Student: What surface does this minibinder cover on its target, RNA polymerase subunit sigma-24 from Bacteroidota?

The target sequence is MPQGDYKKLSDEELVFRYAQRSEQAAFTTLFERYGHLVYGICLKYLKDADTAKDAMQQIFIKLLEDLKRFKIDSFKPWLYQVSKNHCFMQLRKTVHEVSGEIDSEADMEFDDGWHHKIEQEQLLDDLELCITELAAEQQVCIRMFYLEKMSYADIAQRTGYTMLQVKSAIQNGKRNLKLKLEAKRKVST

The starting binder is MTSEEILERIASYADRMAELGEERQRKIKRFYEVIEMIEENGEDDELEDEAMDLLLEILALHIPLFR

Computed backbone of the complex, before any changes:
Amino acid sequence: MPQGDYKKLSDEELVFRYAQRSEQAAFTTLFERYGHLVYGICLKYLKDADTAKDAMQQIFIKLLEDLKRFKIDSFKPWLYQVSKNHCFMQLRKTVHEVSGEIDSEADMEFDDGWHHKIEQEQLLDDLELCITELAAEQQVCIRMFYLEKMSYADIAQRTGYTMLQVKSAIQNGKRNLKLKLEAKRKVST
Amino acid sequence: MTSEEILERIASYADRMAELGEERQRKIKRFYEVIEMIEENGEDDELEDEAMDLLLEILALHIPLFR
């Protein structure tokens, strides 16, 4: 299967192709998809960029075997759990070496940090969905400006919109995104 | 792809993610600071606009390749 086709596959399909068919490109696609998520989790808990980098590497190297050993129903939540547990065990070693005791207050702090990290990723997932729900002009201009980092002038030239239309689409698009996100949080609360 | 090639790709990817992760983490930190300001001081159109800009910029750094 060509490399570009893997990027269109679901997490479950990628895991299946790696675990059952030994398609190494499926694993590569998974770590390209989620590497920054894992790094962000590690950096939040471990506080040090080099330590977070090493932890992220260790997590993904371990996944090479774990994806073949375990049946995983939902990859992203499982990866969050694996990443949290890795960081938590490393922090427990540090706490035990300094104080020689397990601190339940420290466990609550890690849970709070983990909870906020999960909510942040859910917020980004919701934002991406909200972008797909925008009117066509707003969606195009938001994607070009923020995701492709194009100037207003470049967007106008590519779309055929006027500069005023581009500015208005972006401003109105941002307002609509805020409203849509607020509606989703209201339901989840 | 060989096992050594996968390990080299993981290491190279980790270096790239460390660089992108630092920028992303700075924006995340600012985003939550802005949210705190809104909660403490009440709604402010400039702060809410900054929060949405930050969130979209964080999303852009979340997707490492163009689609």

Tutor: It covers a broad, mostly helical surface. Binder helix 1 lies along a hydrophobic patch around target Phe27, Phe31 and Leu64. Helix 2 covers target Leu123, Leu124, Leu127, Tyr146 and Leu177, bordered by Lys174 and Lys178. All structures and binding outcomes here are computed predictions, not measurements.

Student: What does Glu48→Asn/Ile58→Val do to the binder?

Tutor: It is expected to enhance affinity, and this design becomes the parent, the base for further edits. In helix 2, Glu48 forms a salt bridge with target Lys178, whereas Asn48 simply rests against it. The smaller Val58 keeps the contact with target Leu124. These contacts don't readily explain the gain, and neither edit can be credited alone.

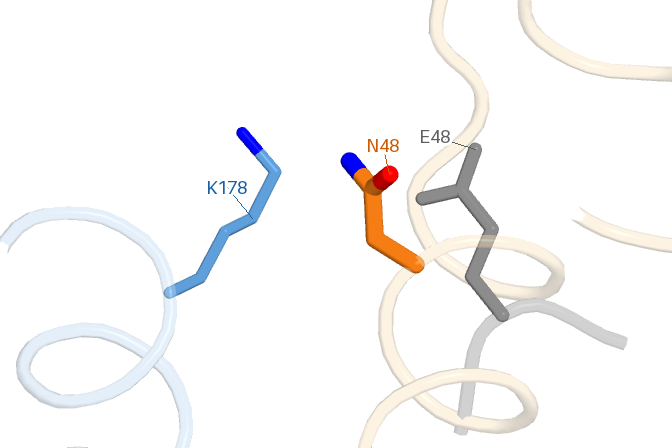
Glu48→Asn is shown beside target Lys178, with the old side chain gray, the new one orange and target residues blue. In every panel, a dashed line is a polar contact in that particular model; the description keeps to bonds found in a majority of the models.

Student: How about Tyr13→Ala/Phe31→Leu/Val58→Pro?

Tutor: Computed binding goes down sharply, and no reliable pose emerges. In the parent, binder Tyr13 lies against target Phe31, Gly35 and Met56 and hydrogen-bonds to the backbone of target His36. Binder Phe31 meets target Leu123, and Val58 meets target Leu124. Alanine removes the tyrosine ring and proline tends to break helices, so several causes are plausible.

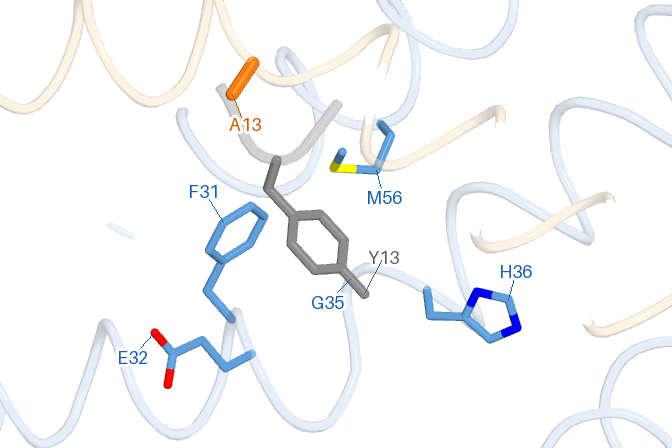
Tyr13→Ala is overlaid on the parent's pose near target Phe31, Gly35, His36 and Met56.

Student: And Met17→Tyr/Leu56→Met?

Tutor: That pair is predicted to be very damaging. Binder position 17 shifts from target His36 and Tyr39 to Phe31, Gly35 and Met56. On helix 2, the new methionine keeps target Leu127 and Tyr146 and reaches Ile131, but gives up Ile142, Lys174 and Leu177. Branched leucine may fill that pocket better, though the tyrosine could share the blame.

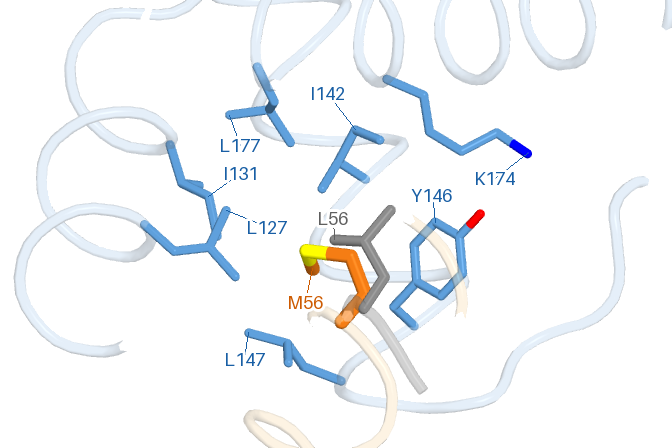
Leu56→Met appears among target Leu127, Ile131, Ile142, Tyr146, Lys174 and Leu177.

Student: What happens with Asp49→Gln/His62→Gln?

Tutor: Computed binding is about unchanged, so the parent stays. Binder Gln49 replaces the salt bridge to target Lys174 with a hydrogen bond and packing, while binder Asp45 gains a bridge to target Arg175. Gln62 leaves target His36 and only grazes Leu124. The charge at 49 seems dispensable when other polar contacts stand in.

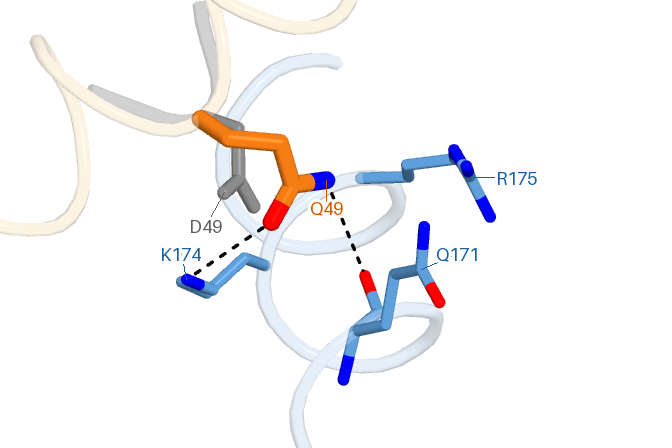
Asp49→Gln is shown near target Gln171, Lys174 and Arg175, with the parent overlaid on the new pose.

Student: What about Asp49→Phe/Met52→Arg?

Tutor: These edits are expected to hurt badly, and the binder can't be placed with confidence. In the parent, Met52 nestles between target Lys174, Leu177 and Lys178. Lysines have greasy stems but positive tips, so they may welcome methionine and repel arginine. Phe49 also removes the acid that pairs with target Lys174.

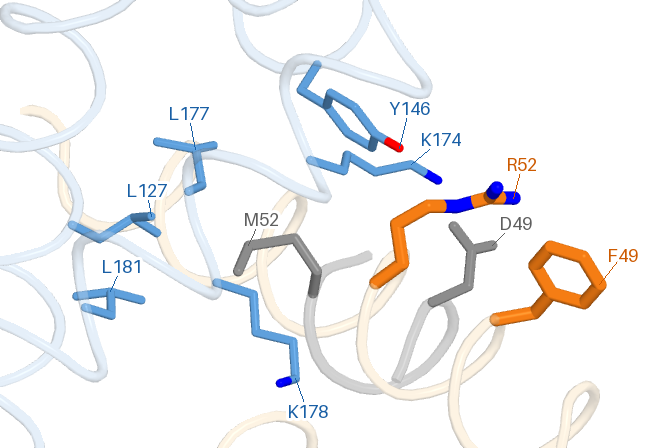
Asp49→Phe/Met52→Arg is overlaid on the parent's pose beside target Lys174, Leu177 and Lys178.

Student: How does Ile6→His/Ala14→His/Tyr32→Thr fare?

Tutor: It is expected to reduce affinity. All three sit in helix 1. His6 hydrogen-bonds to target Gln24 but lacks isoleucine's contacts with Phe27 and Thr28. His14 bonds to the backbone of target Lys53 and leaves Gln57, while Thr32 lets go of target Gln120. The new hydrogen bonds apparently don't repay the lost packing.

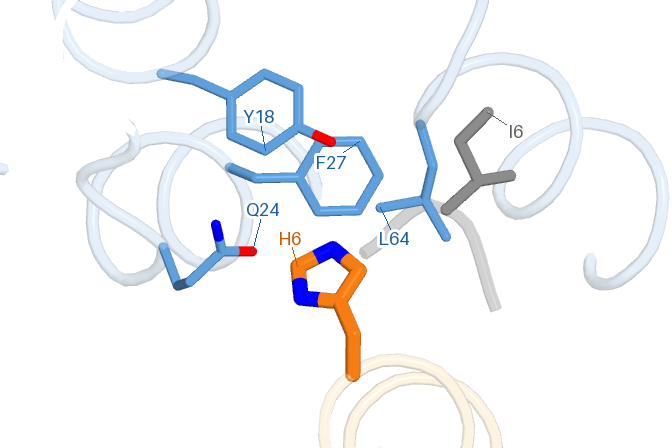
Ile6→His is shown near target Gln24, Phe27 and Leu64, with the parent overlaid on the new pose.

Student: And Arg9→Thr/Phe66→Leu/Arg67→Gln?

Tutor: The set is predicted to be tolerated, with no real gain, so it isn't kept. Binder Arg9 and Arg67 lose their salt bridges to target Glu32 and Glu128 respectively, while Leu66 finds target Gln3. Those bridges may be worth little, as is common where water competes for charged groups.

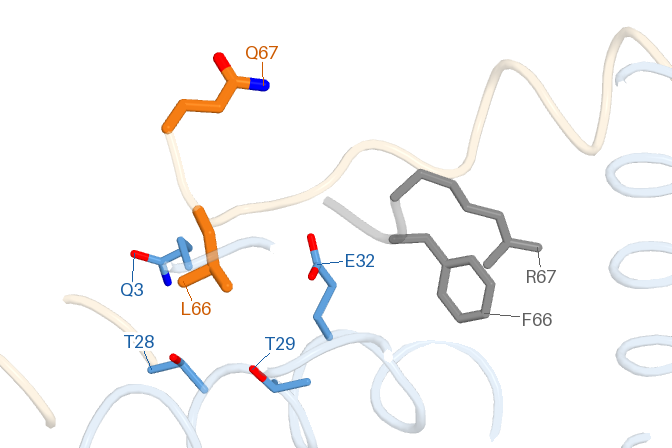
Phe66→Leu/Arg67→Gln is shown with target Gln3, Thr28, Thr29 and Glu32, the parent overlaid on the new pose.

Student: What comes of Ile10→Val/Met52→Arg/Arg67→Glu?

Tutor: Computed binding falls steeply, leaving no trustworthy pose. Valine shortens binder Ile10, which touches target Phe31 and Gln57 in the parent, and Glu67 reverses the charge that faces target Glu128. Arg52 again accompanies an uncertain pose, which makes it a suspect without isolating it.

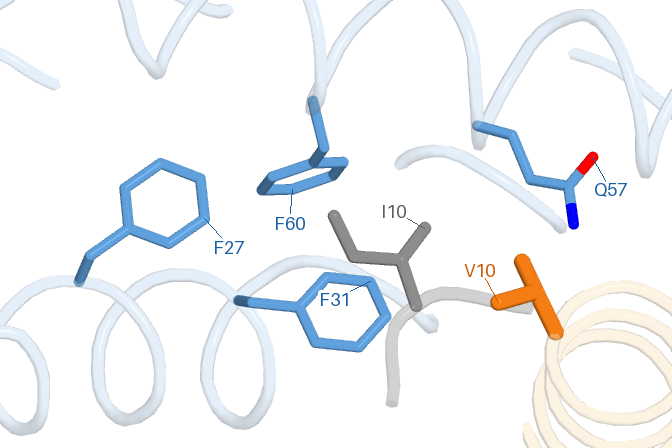
Ile10→Val is overlaid on the parent's pose among target Phe27, Phe31, Gln57 and Phe60.

Student: How about Arg24→Gln/Leu59→Val/Leu65→Arg?

Tutor: This design is expected to reduce affinity greatly. Binder Gln24 loses the salt bridge to target Glu121. Val59 touches target Glu128 and Leu147 but no longer reaches Leu124 or Leu127. Arg65 bridges to target Glu121, Asp125 and Glu128, yet that charge pairing doesn't rescue the design.

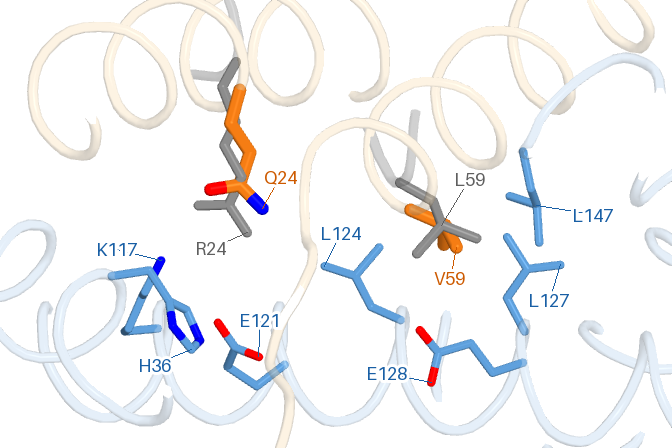
Arg24→Gln/Leu59→Val appears with target Glu121, Leu124, Leu127, Glu128 and Leu147.

Student: What does Phe31→Lys/Leu59→Lys do?

Tutor: Computed binding goes down. Binder Lys31 hardly reaches target Leu123, where the phenyl ring rests in the parent. Lys59 keeps target Leu127 and Leu147, adds Ile131 and pairs with Glu128, but leaves Leu124. Charged side chains probably cover this leucine-rich strip less well.

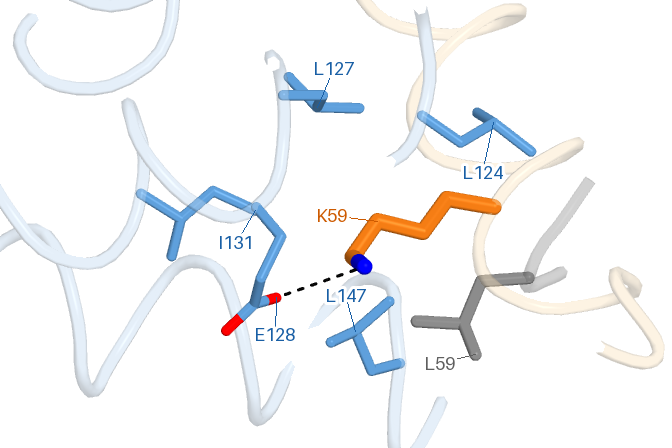
Leu59→Lys is shown among target Leu124, Leu127, Glu128, Ile131 and Leu147.

Student: And Ala11→Asn/Met52→Trp/Arg67→Ile?

Tutor: Together they are predicted to be severely damaging. Binder Asn11 gains a hydrogen bond to target Gln57, and Ile67 drops the bridge to target Glu128. Trp52 trades target Lys174 for Leu181, while binder Ile28 and Phe31 come away from target Gln120 and Leu123. The bulky indole may wedge the surfaces apart.

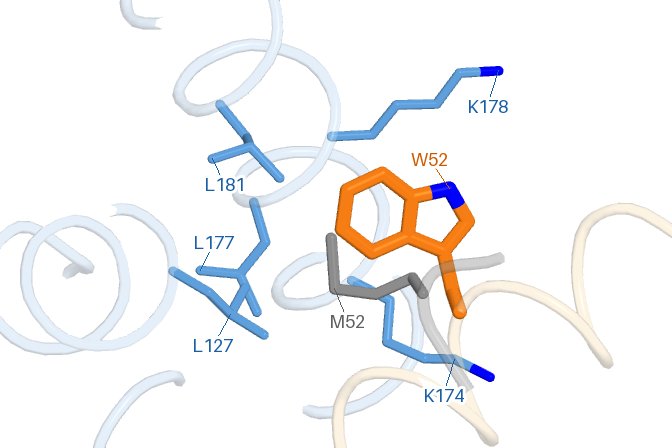
Met52→Trp is shown beside target Lys174, Leu177, Lys178 and Leu181.

Student: What about Arg24→Gln/Met52→Trp?

Tutor: It too is expected to hurt a great deal. Trp52 makes the same trade, binder Ile28 again leaves target Gln120, and Gln24 loses the bridge to target Glu121. The repetition suggests tryptophan fits poorly, but Gln24 also appears in another much poorer design, so either could contribute.

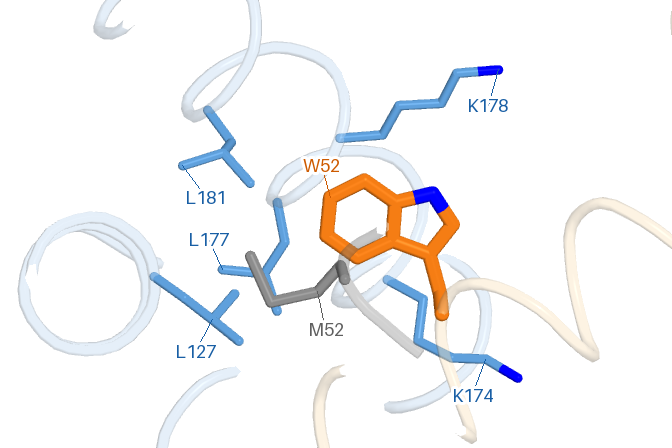
Met52→Trp appears with target Leu127, Lys174, Leu177, Lys178 and Leu181.

Student: How does Arg9→Tyr/Glu57→Gln fare?

Tutor: Computed binding goes up, making this the new parent. Binder Arg9 offers a salt bridge to target Glu32. Tyr9 hydrogen-bonds to that same glutamate and also lies against target Thr28 and Phe31, serving both the polar and greasy parts of the site. Binder position 57 only brushes target Tyr146 either way, so tyrosine is the likelier contributor, though it isn't tested alone.

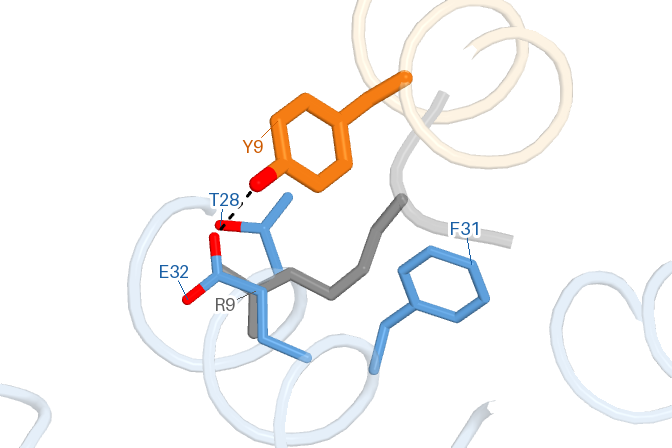
Arg9→Tyr is shown with target Thr28, Phe31 and Glu32, the previous binder overlaid on the new pose.

Student: What happens with Ala18→Leu/Gln57→Leu/Pro64→Lys?

Tutor: The combination is predicted to be advantageous and becomes the parent. Where Ala18 touches target Tyr39, Leu18 reaches target Ala49, Asp50 and Lys53. Leu57 settles against target Tyr146, while Lys64 merely skims target His36. Binder Tyr13 also picks up target Gly35, Met56 and the His36 backbone. Added nonpolar coverage may explain the gain, and removing proline may steady helix 2.

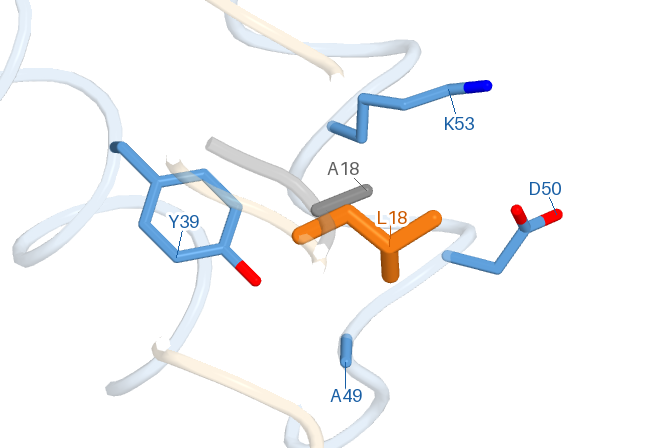
Ala18→Leu is shown near target Tyr39, Ala49, Asp50 and Lys53.

Student: And Ala11→Ser/Leu59→Phe?

Tutor: Computed binding holds roughly level, and the parent is retained. Ser11, like alanine, scarcely meets target Gln57. Phe59 gains target Ile131 and Leu147 but loses Leu124, and binder Asp53 loses its bridge to target Lys174. There seems to be room for a larger hydrophobic group, with gains and losses cancelling.

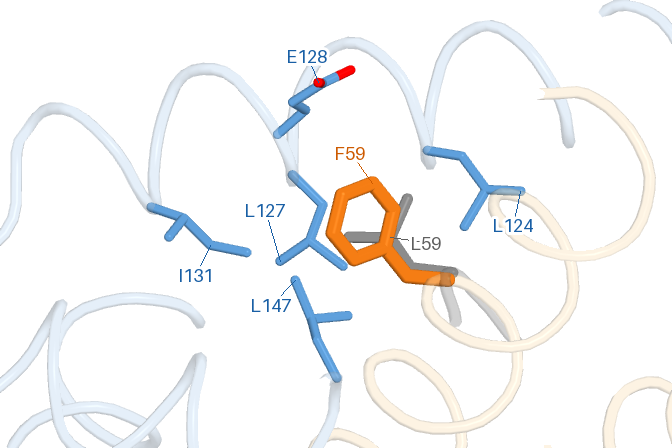
Leu59→Phe appears among target Leu124, Leu127, Glu128, Ile131 and Leu147.

Student: What about Tyr13→His/Arg24→Lys?

Tutor: That is expected to reduce affinity substantially. His13 keeps target Phe31 but loses Gly35, Met56 and the hydrogen bond to the His36 backbone. Binder Arg24 makes only glancing contacts in this parent, whereas Lys24 sits near target Lys149, a like charge. Both the smaller ring and repulsion could matter.

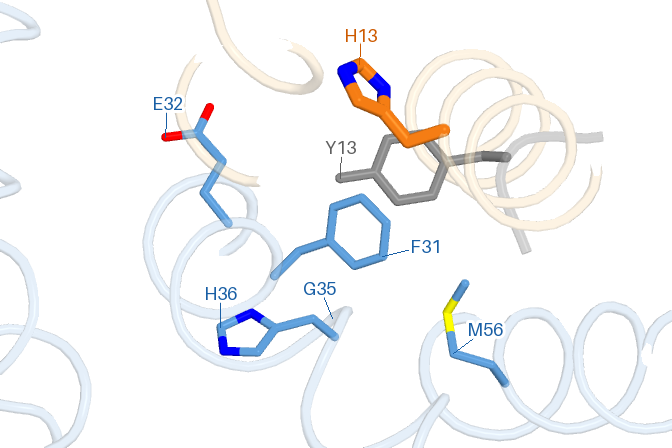
Tyr13→His is shown beside target Phe31, Gly35, His36 and Met56.

Student: Which design comes out best overall?

Tutor: The one carrying Arg9→Tyr/Ala18→Leu/Glu48→Asn/Glu57→Leu/Ile58→Val/Pro64→Lys. Its predicted binding is far better than the starting binder's, and its interface is modelled with confidence.

Its sequence is MTSEEILEYIASYADRMLELGEERQRKIKRFYEVIEMIEENGEDDELNDEAMDLLLLVLALHIKLFR

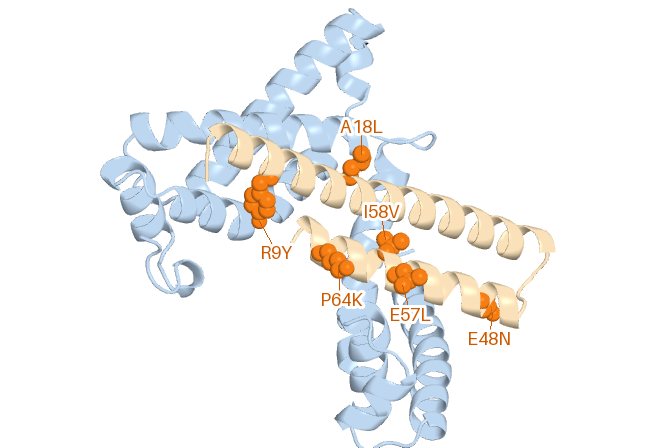
The whole complex shows the target in pale blue, the binder in pale orange and side chains changed from the start as orange spheres.

Student: So what does this target want from a binder?

Tutor: The predictions favor broad hydrophobic coverage supported by hydrogen bonds. On helix 1, that means aliphatic Ile6 and Ile10, Tyr9 and Tyr13 around target Phe31, and Leu18 against target Lys53. Binder Phe31 covers target Leu123.

On helix 2, they favor flexible, uncharged Met52 between the target lysines, leucines at 55, 56 and 57, and leucine or phenylalanine at 59. Binder Asp53 engages target Tyr146 and Lys174, and position 49 accepts aspartate or glutamine.

They disfavor arginine or tryptophan at 52, smaller residues at 13, proline at 58, replacing Arg24, and trading hydrophobic packing for new polar contacts. Because the edits come in groups, each of these preferences remains an inference.